Mutational analysis of a minibinder against ribosomal protein uL24

A tyrosine in a loop is the only aromatic residue at the binding site, where it lies among lysines, an arginine and several nonpolar side chains. The target is large ribosomal subunit protein uL24 from Thermosipho melanesiensis, and the binder is a 71-residue minibinder. Every structure and binding effect described here is computed, not measured.

Target sequence: MARKIKKGDTVKVLSGKDKGKTGEVVTVIPKEDKVVVRGVNIVKRHQRPNAQMRQGGIIEKEAPIYVCKVALVCPSCGQATRVGFRFLDDGRKVRYCKKCGEVIDK

Starting binder sequence: DHRRIARSFERLLDAIDEDLTEEERFQFASFFDKMMEPGVSEETKEALMQAAKSLVPDKDHNDIEDFFRNN

The two are predicted to dock like this:
């Protein structure tokens, strides 16, 4: 199934502590139906000692969130939107913005 | 489980999308968050279902009921 949200997309958070924030998708986790969004869902975790941080400690890192909690920000119209799929003349299946109708995938 | 619920919620949103304003879309995402909270009671799920139904026309009520009753 074609993914509605891909790495590199700008998305808006629809609920929770980060409601209304926008950010770039840095990771998609299809097996969990989640994404990691830059600056969103920051959590504290214990960092085990390693070559870069001998003592370890508490760090902040973006945790995954369910893809249904974000909406794509359309690069053409700038609105938070739902993604549809259509076939181009060459047979490629592409995403389009349901609000303005523009193709999202180039 | 939570992943199954998340997938079901995506299907609901796709089914009713054209009947939601942007503000209502935020409200539905809030309902999803509450569904996913640990220890959510059946009474809470019923209340969320009724709140969700109040935001959309009658034609969408079956899709909403299916989501809340099956999750």
């Amino acid at each position: 199934m074609a993914r509605k949200i891909k790495k590199g997309d700008t998305v808006k958070v629809l609920s929770g502590k980060d409601k209304g924030k926008t950010g770039e998708v840095v990771t998609v986790i299809p097996k969990e139906d989640k994404v990691v969004v830059r600056g969103v869902n920051i959590v504290k975790r214990h960092q085990r000692p390693n070559a870069q941080m001998r003592q370890g400690g508490i760090i902040e890192k973006e945790a995954p969130i369910y893809v249904c909690k974000v909406a794509l920000v359309c690069p053409s119209c700038g609105q938070a939107t739902r993604v549809g799929f259509r076939f181009l003349d060459d047979g490629r299946k592409v995403r389009y913005c349901k609000k303005c109708g523009e193709v999202i995938d180039k | 489980d939570h992943r199954r619920i998340a997938r079901s919620f995506e299907r609901l949103l796709d089914a009713i999308d054209e009947d939601l304003t942007e503000e209502e879309r935020f409200q539905f995402a809030s309902f999803f968050d509450k569904m996913m909270e640990p220890g959510v009671s059946e009474e809470t799920k019923e209340a969320l279902m009724q709140a969700a139904k109040s935001l959309v026309p009658d034609k969408d009520h079956n899709d909403i009921e299916d989501f809340f009753r099956n999750n």

Each round introduces a mutation into the template, meaning the best binder up to that point.

In round 1, predicted affinity following p.Asp14Gln decreases relative to the starting design. Asp14, in binder helix 1, forms a salt bridge with target Lys4, whereas glutamine offers a hydrogen bond and lies against target Arg82. The charge pair appears to be worth more than these replacements.

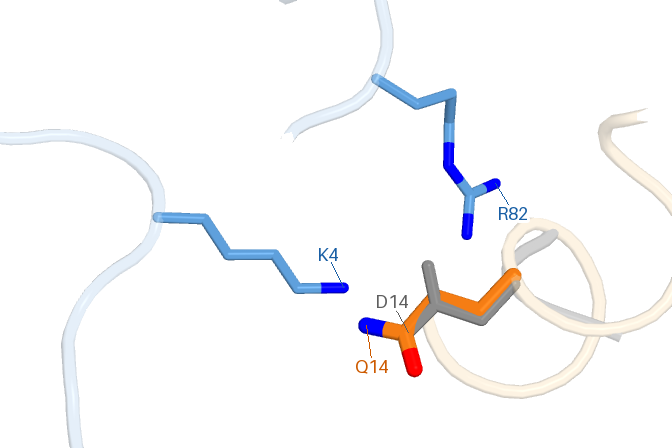
Binder p.Asp14Gln, with the old side chain in gray, the new one in orange, and target Lys4 and Arg82 in blue. In every panel, a dashed line is a polar contact in that particular model; the text follows the consensus of the predictions, so the two can differ.

Introduced into helix 1 in round 2, p.Glu10Tyr compromises modelled affinity. The glutamate hydrogen-bonds to the backbone of target Cys68. Tyrosine touches target Met1, Val67, Cys68 and Arg82 but gives up that bond, which suggests that broader contact does not repay the loss.

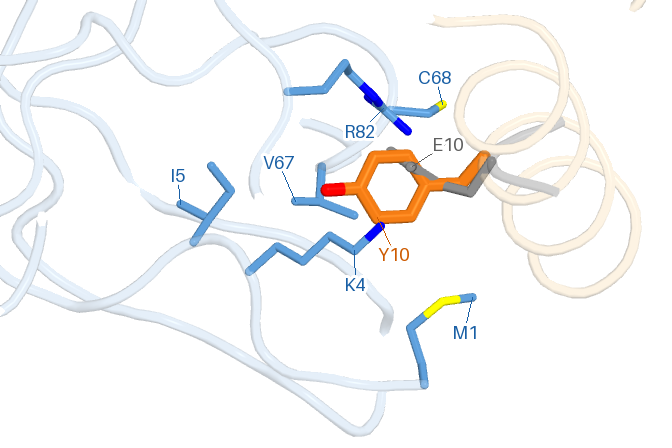
Binder p.Glu10Tyr beside target Met1, Val67, Cys68 and Arg82.

For the p.Arg25Met variant of round 3, predicted binding strength grows greatly, and it becomes the template. Arg25, in binder helix 2, rests on target Leu14; methionine keeps that contact and adds target Ala80 and Arg82. Binder Leu13 and Ile16 also gain backbone hydrogen bonds to Arg82. A neutral, flexible chain probably suits this nonpolar patch while removing a positive charge from beside the target's arginine.

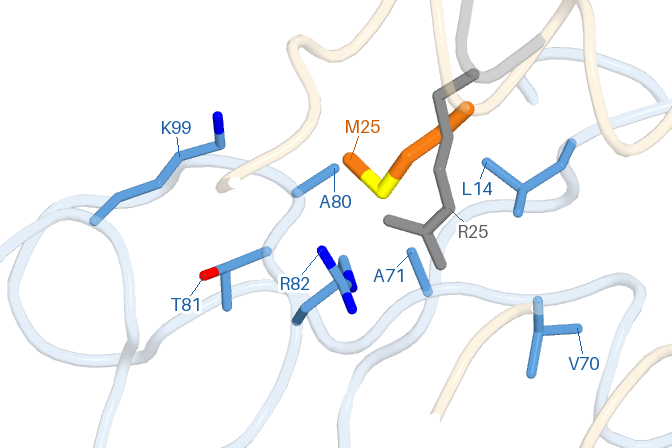
Binder p.Arg25Met among target Leu14, Ala80, Thr81 and Arg82.

Round 4 evaluates p.Ser30Asp, and the computed effect is probably unfavorable. Ser30, in binder helix 2, only grazes target Ser15. Aspartate gains a salt bridge to target Lys19, but the backbone bonds from binder Leu13 and Ile16 to target Arg82 disappear, which may outweigh it.

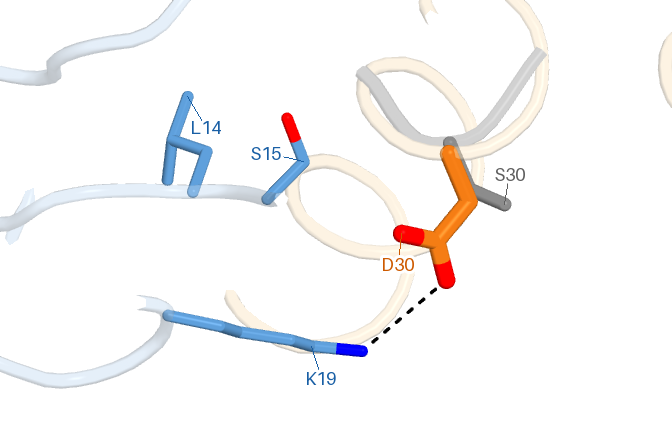
Binder p.Ser30Asp near target Leu14, Ser15 and Lys19.

In round 5, the p.Leu20Glu form is predicted to perform on a par with the template. Leu20, in the binder loop between helices 1 and 2, leans on target Arg82 and makes a backbone hydrogen bond to target Lys99. Glutamate keeps that bond and pairs with the charge of Arg82, a gain perhaps offset as binder Ile16 and Glu18 lose their backbone bonds to the same arginine.

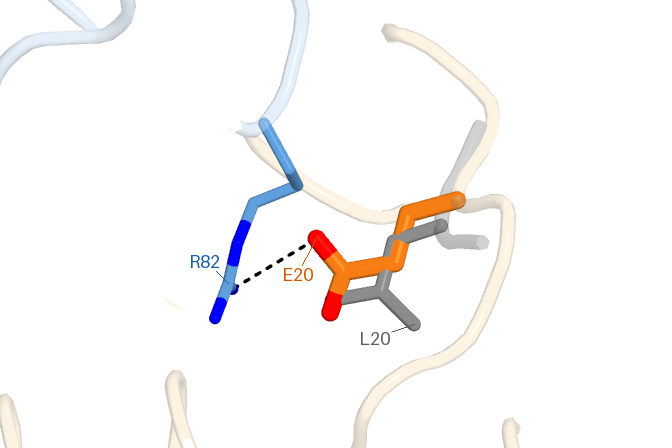
Binder p.Leu20Glu beside target Arg82.

With p.Leu20Gln in round 6, modelled binding is flat against the template. Glutamine replaces leucine's nonpolar contact to target Arg82 with a hydrogen bond and preserves the backbone bond to target Lys99. The position seems to tolerate a polar chain of this length, but leucine stays.

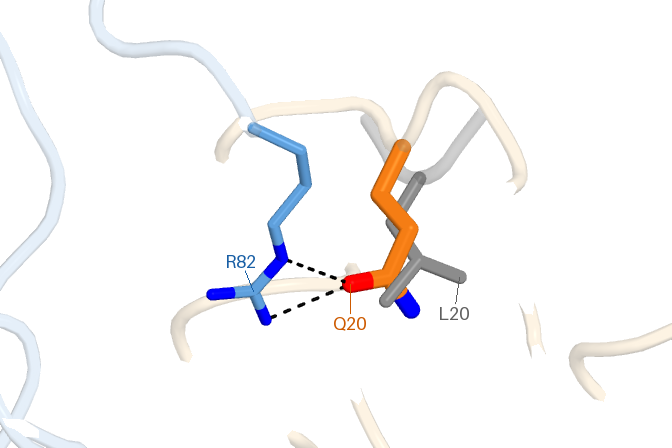
Binder p.Leu20Gln beside target Arg82.

Following p.Phe26Met in round 7, predicted affinity increases slightly, and the mutation is carried forward. The phenylalanine in helix 2 contacts target Lys12, Leu14 and Lys19. Methionine retains Leu14 and Lys19, while binder Glu22 now settles against Lys12. The slimmer side chain may leave its neighbor more room.

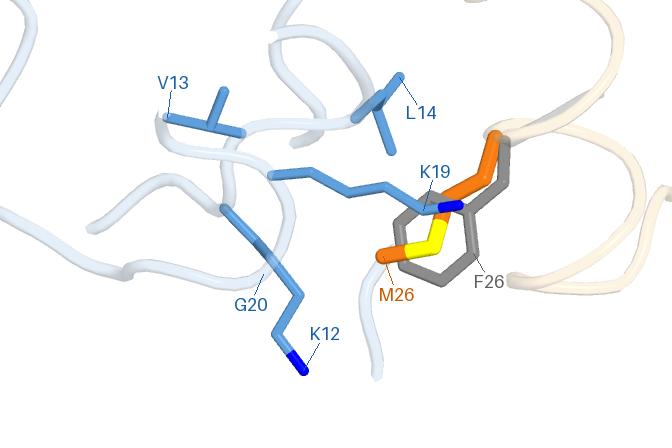
Binder p.Phe26Met with target Lys12, Leu14 and Lys19.

Introduced in round 8, p.Glu22Tyr lowers computed affinity. Glu22, in binder helix 2, lies against target Lys12 and Ala80 and forms a salt bridge with the lysine. Tyrosine touches both and reaches target Leu14, but cannot supply the charge, which is the likely cause of the decline.

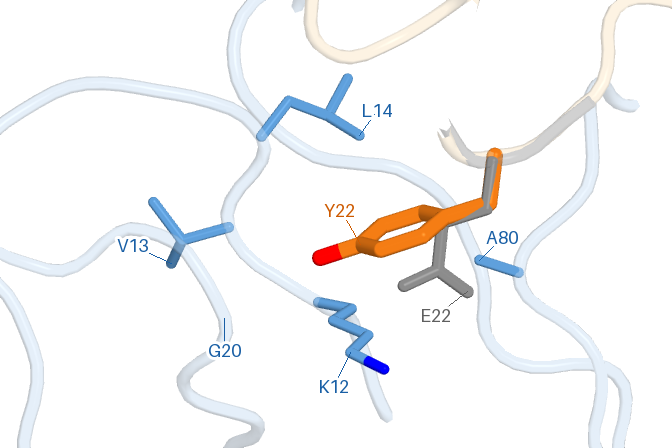
Binder p.Glu22Tyr with target Lys12, Leu14 and Ala80.

For the p.Leu20Asp variant of round 9, expected binding strength shrinks. Aspartate forms a salt bridge with target Arg82, but the loop loses the backbone bond to target Lys99 that leucine, glutamate and glutamine all support. Its short side chain may reach the arginine only by disturbing the loop.

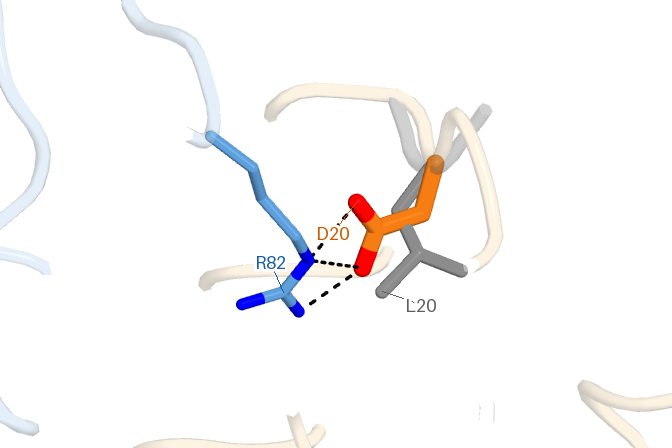
Binder p.Leu20Asp beside target Arg82.

Round 10 evaluates p.Ser30Tyr; the prediction is slightly favorable, and the mutation joins the template. Like serine, tyrosine merely brushes target Ser15. Binder Phe32 gains contact with target Tyr66, but the contacts at position 30 itself do not explain the improvement.

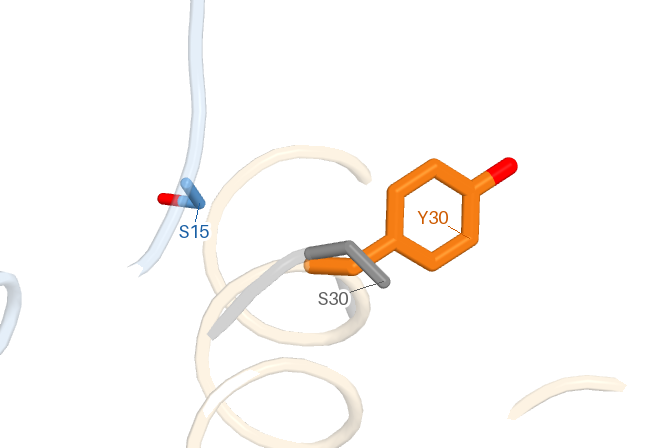
Binder p.Ser30Tyr near target Ser15.

In round 11, the p.Ala29Gln form is predicted to perform far worse than the template. Both side chains meet target Leu14 from helix 2, yet with glutamine the distant binder Arg3 loses its hold on target Lys31 and Glu32. A larger residue in a close-fitting spot plausibly shifts the whole binder.

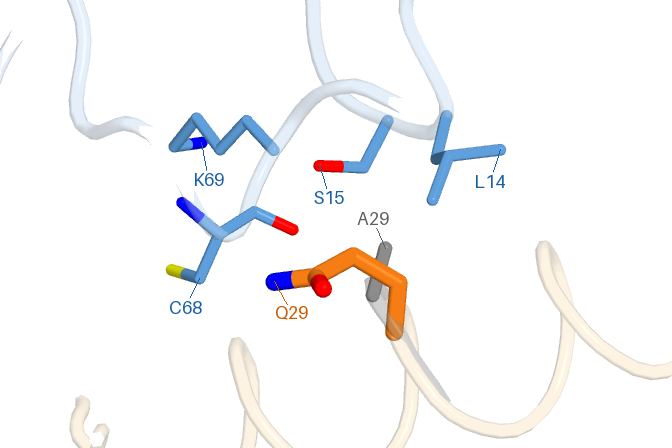
Binder p.Ala29Gln among target Leu14, Ser15, Cys68 and Lys69.

With p.Leu20Trp in round 12, modelled binding is down against the template. Tryptophan keeps leucine's contact with target Arg82 and the backbone bond to target Lys99, so the local contacts offer no explanation. The cost of its bulk may be indirect, as binder Glu10 leaves target Cys68 and approaches the like charge of target Asp33.

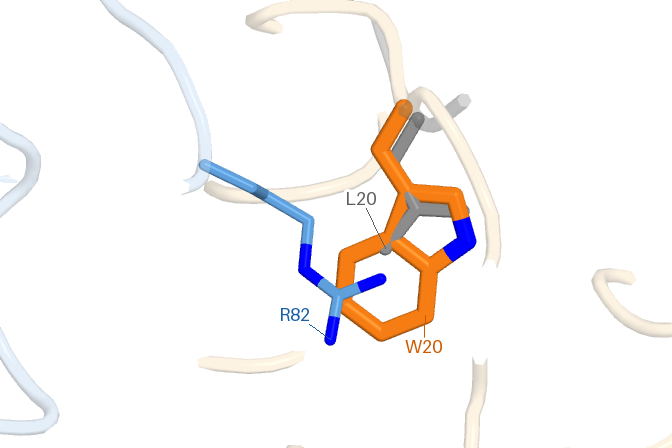
Binder p.Leu20Trp beside target Arg82.

Following p.Tyr30Asp in round 13, predicted affinity decreases. A marginal contact with target Ser15 gives way to a salt bridge with target Lys19, and binder Leu13 and Ile16 again lose their backbone bonds to target Arg82. The agreement with round 4 suggests that this is a poor exchange.

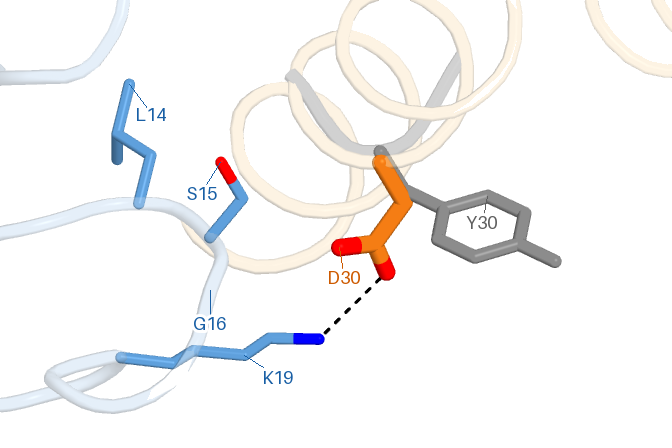
Binder p.Tyr30Asp near target Ser15, Gly16 and Lys19.

Introduced into helix 2 in round 14, p.Asp33Tyr severely compromises computed affinity. Binder Asp33 hydrogen-bonds to target Ser15 and forms a salt bridge with target Lys69. Tyrosine loses both and simply lies against target Gly16. This polar spot appears to need a compact carboxylate that can serve both partners.

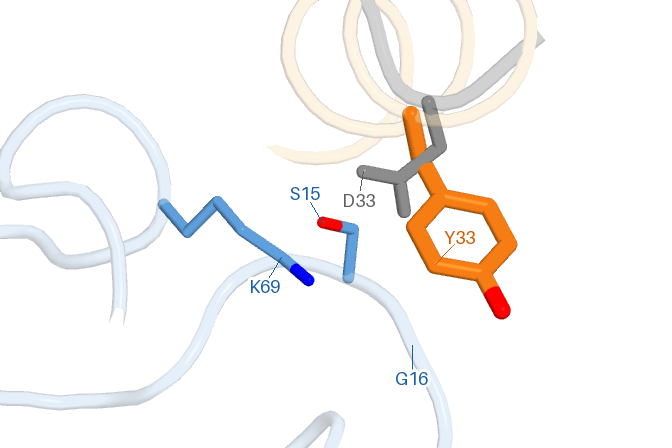
Binder p.Asp33Tyr with target Ser15, Gly16 and Lys69.

For the p.Ile16Asp variant of round 15, predicted binding strength shrinks sharply. Ile16, in the binder loop, makes a backbone hydrogen bond to target Arg82, whereas aspartate only skims target Lys98. Binder Leu13 and Glu18 also lose their backbone bonds to Arg82, and binder Asp19 its salt bridge to target Lys99. The nonpolar isoleucine probably holds the loop in the shape that these interactions require.

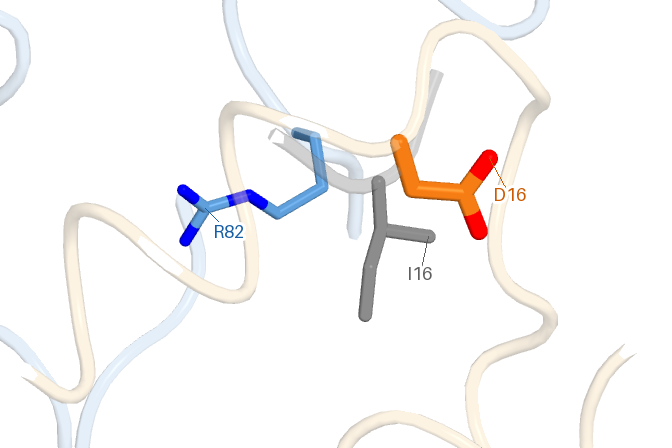
Binder p.Ile16Asp near target Arg82.

Round 16 evaluates p.Met36Trp, and the predicted effect is strongly unfavorable. Either residue contacts target Tyr66 from helix 2. With tryptophan, however, binder Phe32 parts from Tyr66, and binder Arg3 and Glu10 no longer lie against target Lys31 and Cys68, respectively. The rigid indole may wedge the surfaces apart where methionine can adapt.

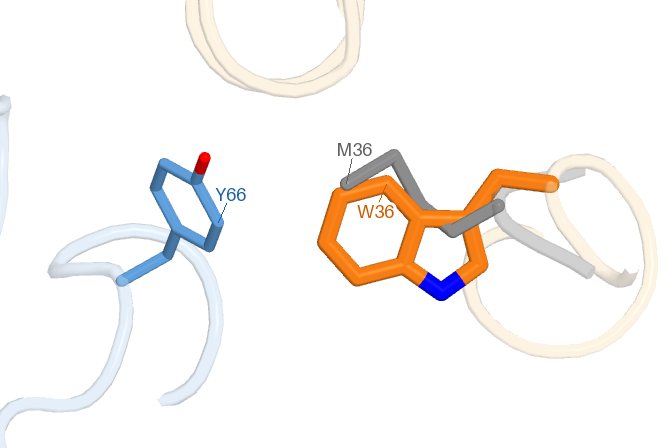
Binder p.Met36Trp beside target Tyr66.

In round 17, the p.Arg7Lys form is predicted to match the template and is not adopted. From helix 1, lysine reproduces arginine's close contact and salt bridge with target Asp33. A long, positively charged chain of either kind seems sufficient.

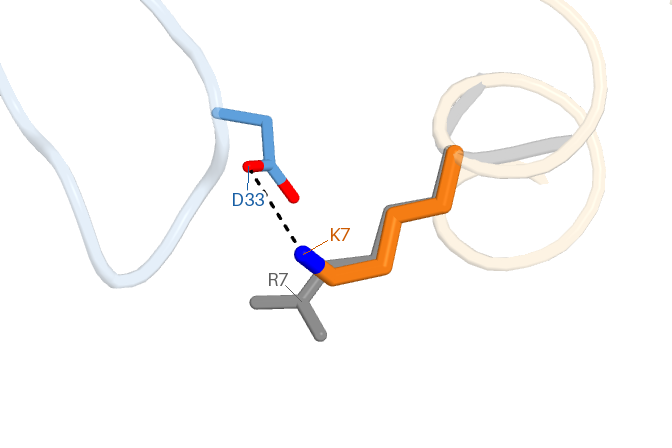
Binder p.Arg7Lys beside target Asp33.

With p.Met26Glu in round 18, modelled binding is flat, and methionine stays. Glutamate keeps the contacts with target Leu14 and Lys19 and adds a salt bridge to the latter. Losses elsewhere, including the bridge from binder Asp19 to target Lys99, may cancel the gain.

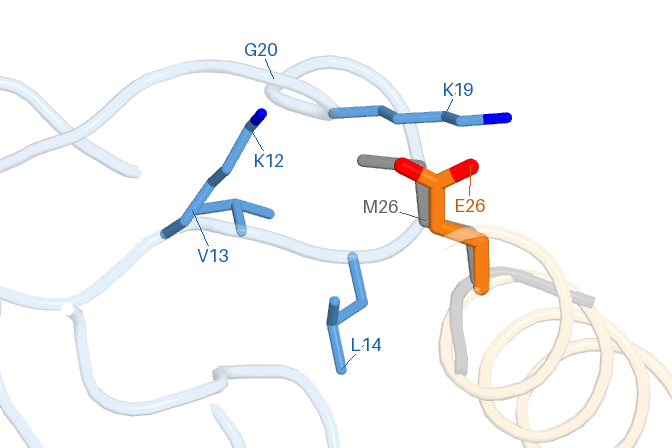
Binder p.Met26Glu with target Lys12, Leu14 and Lys19.

The best design overall is p.Arg25Met + p.Phe26Met + p.Ser30Tyr. It is predicted to bind far better than the starting design, and its interface is modelled with confidence.

Final binder sequence: DHRRIARSFERLLDAIDEDLTEEEMMQFAYFFDKMMEPGVSEETKEALMQAAKSLVPDKDHNDIEDFFRNN

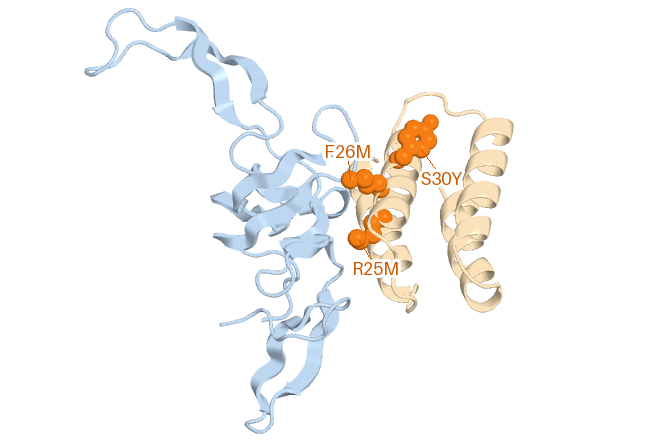
The final complex, with the target in pale blue, the binder in pale orange, and binder Met25, Met26 and Tyr30 as orange spheres.

The predictions favor a binder that covers target Leu14 and Tyr66 with nonpolar side chains of modest size. Methionine at binder position 25, reaching from target Leu14 to Arg82, gives the largest gain. Binder position 29 does far better with a small alanine than with glutamine, and position 36 with a flexible methionine than with tryptophan. Position 26 accepts methionine or glutamate, and tyrosine at 30 adds a little.

Around this core, the predictions favor acidic residues at binder positions 14, 22 and 33, facing target Lys4, Lys12 and Lys69, along with glutamate at 10 and arginine or lysine at 7, the latter position facing target Asp33. The binder loop fares best with its backbone bonds to target Arg82 and Lys99, with isoleucine at 16 and leucine, glutamate or glutamine at 20. The models disfavor tyrosine in place of the acids at 10, 22 and 33, tryptophan at 20, and aspartate at 16, 20 or 30. Although the site is rich in positive charge, none of the added acidic residues improves predicted binding.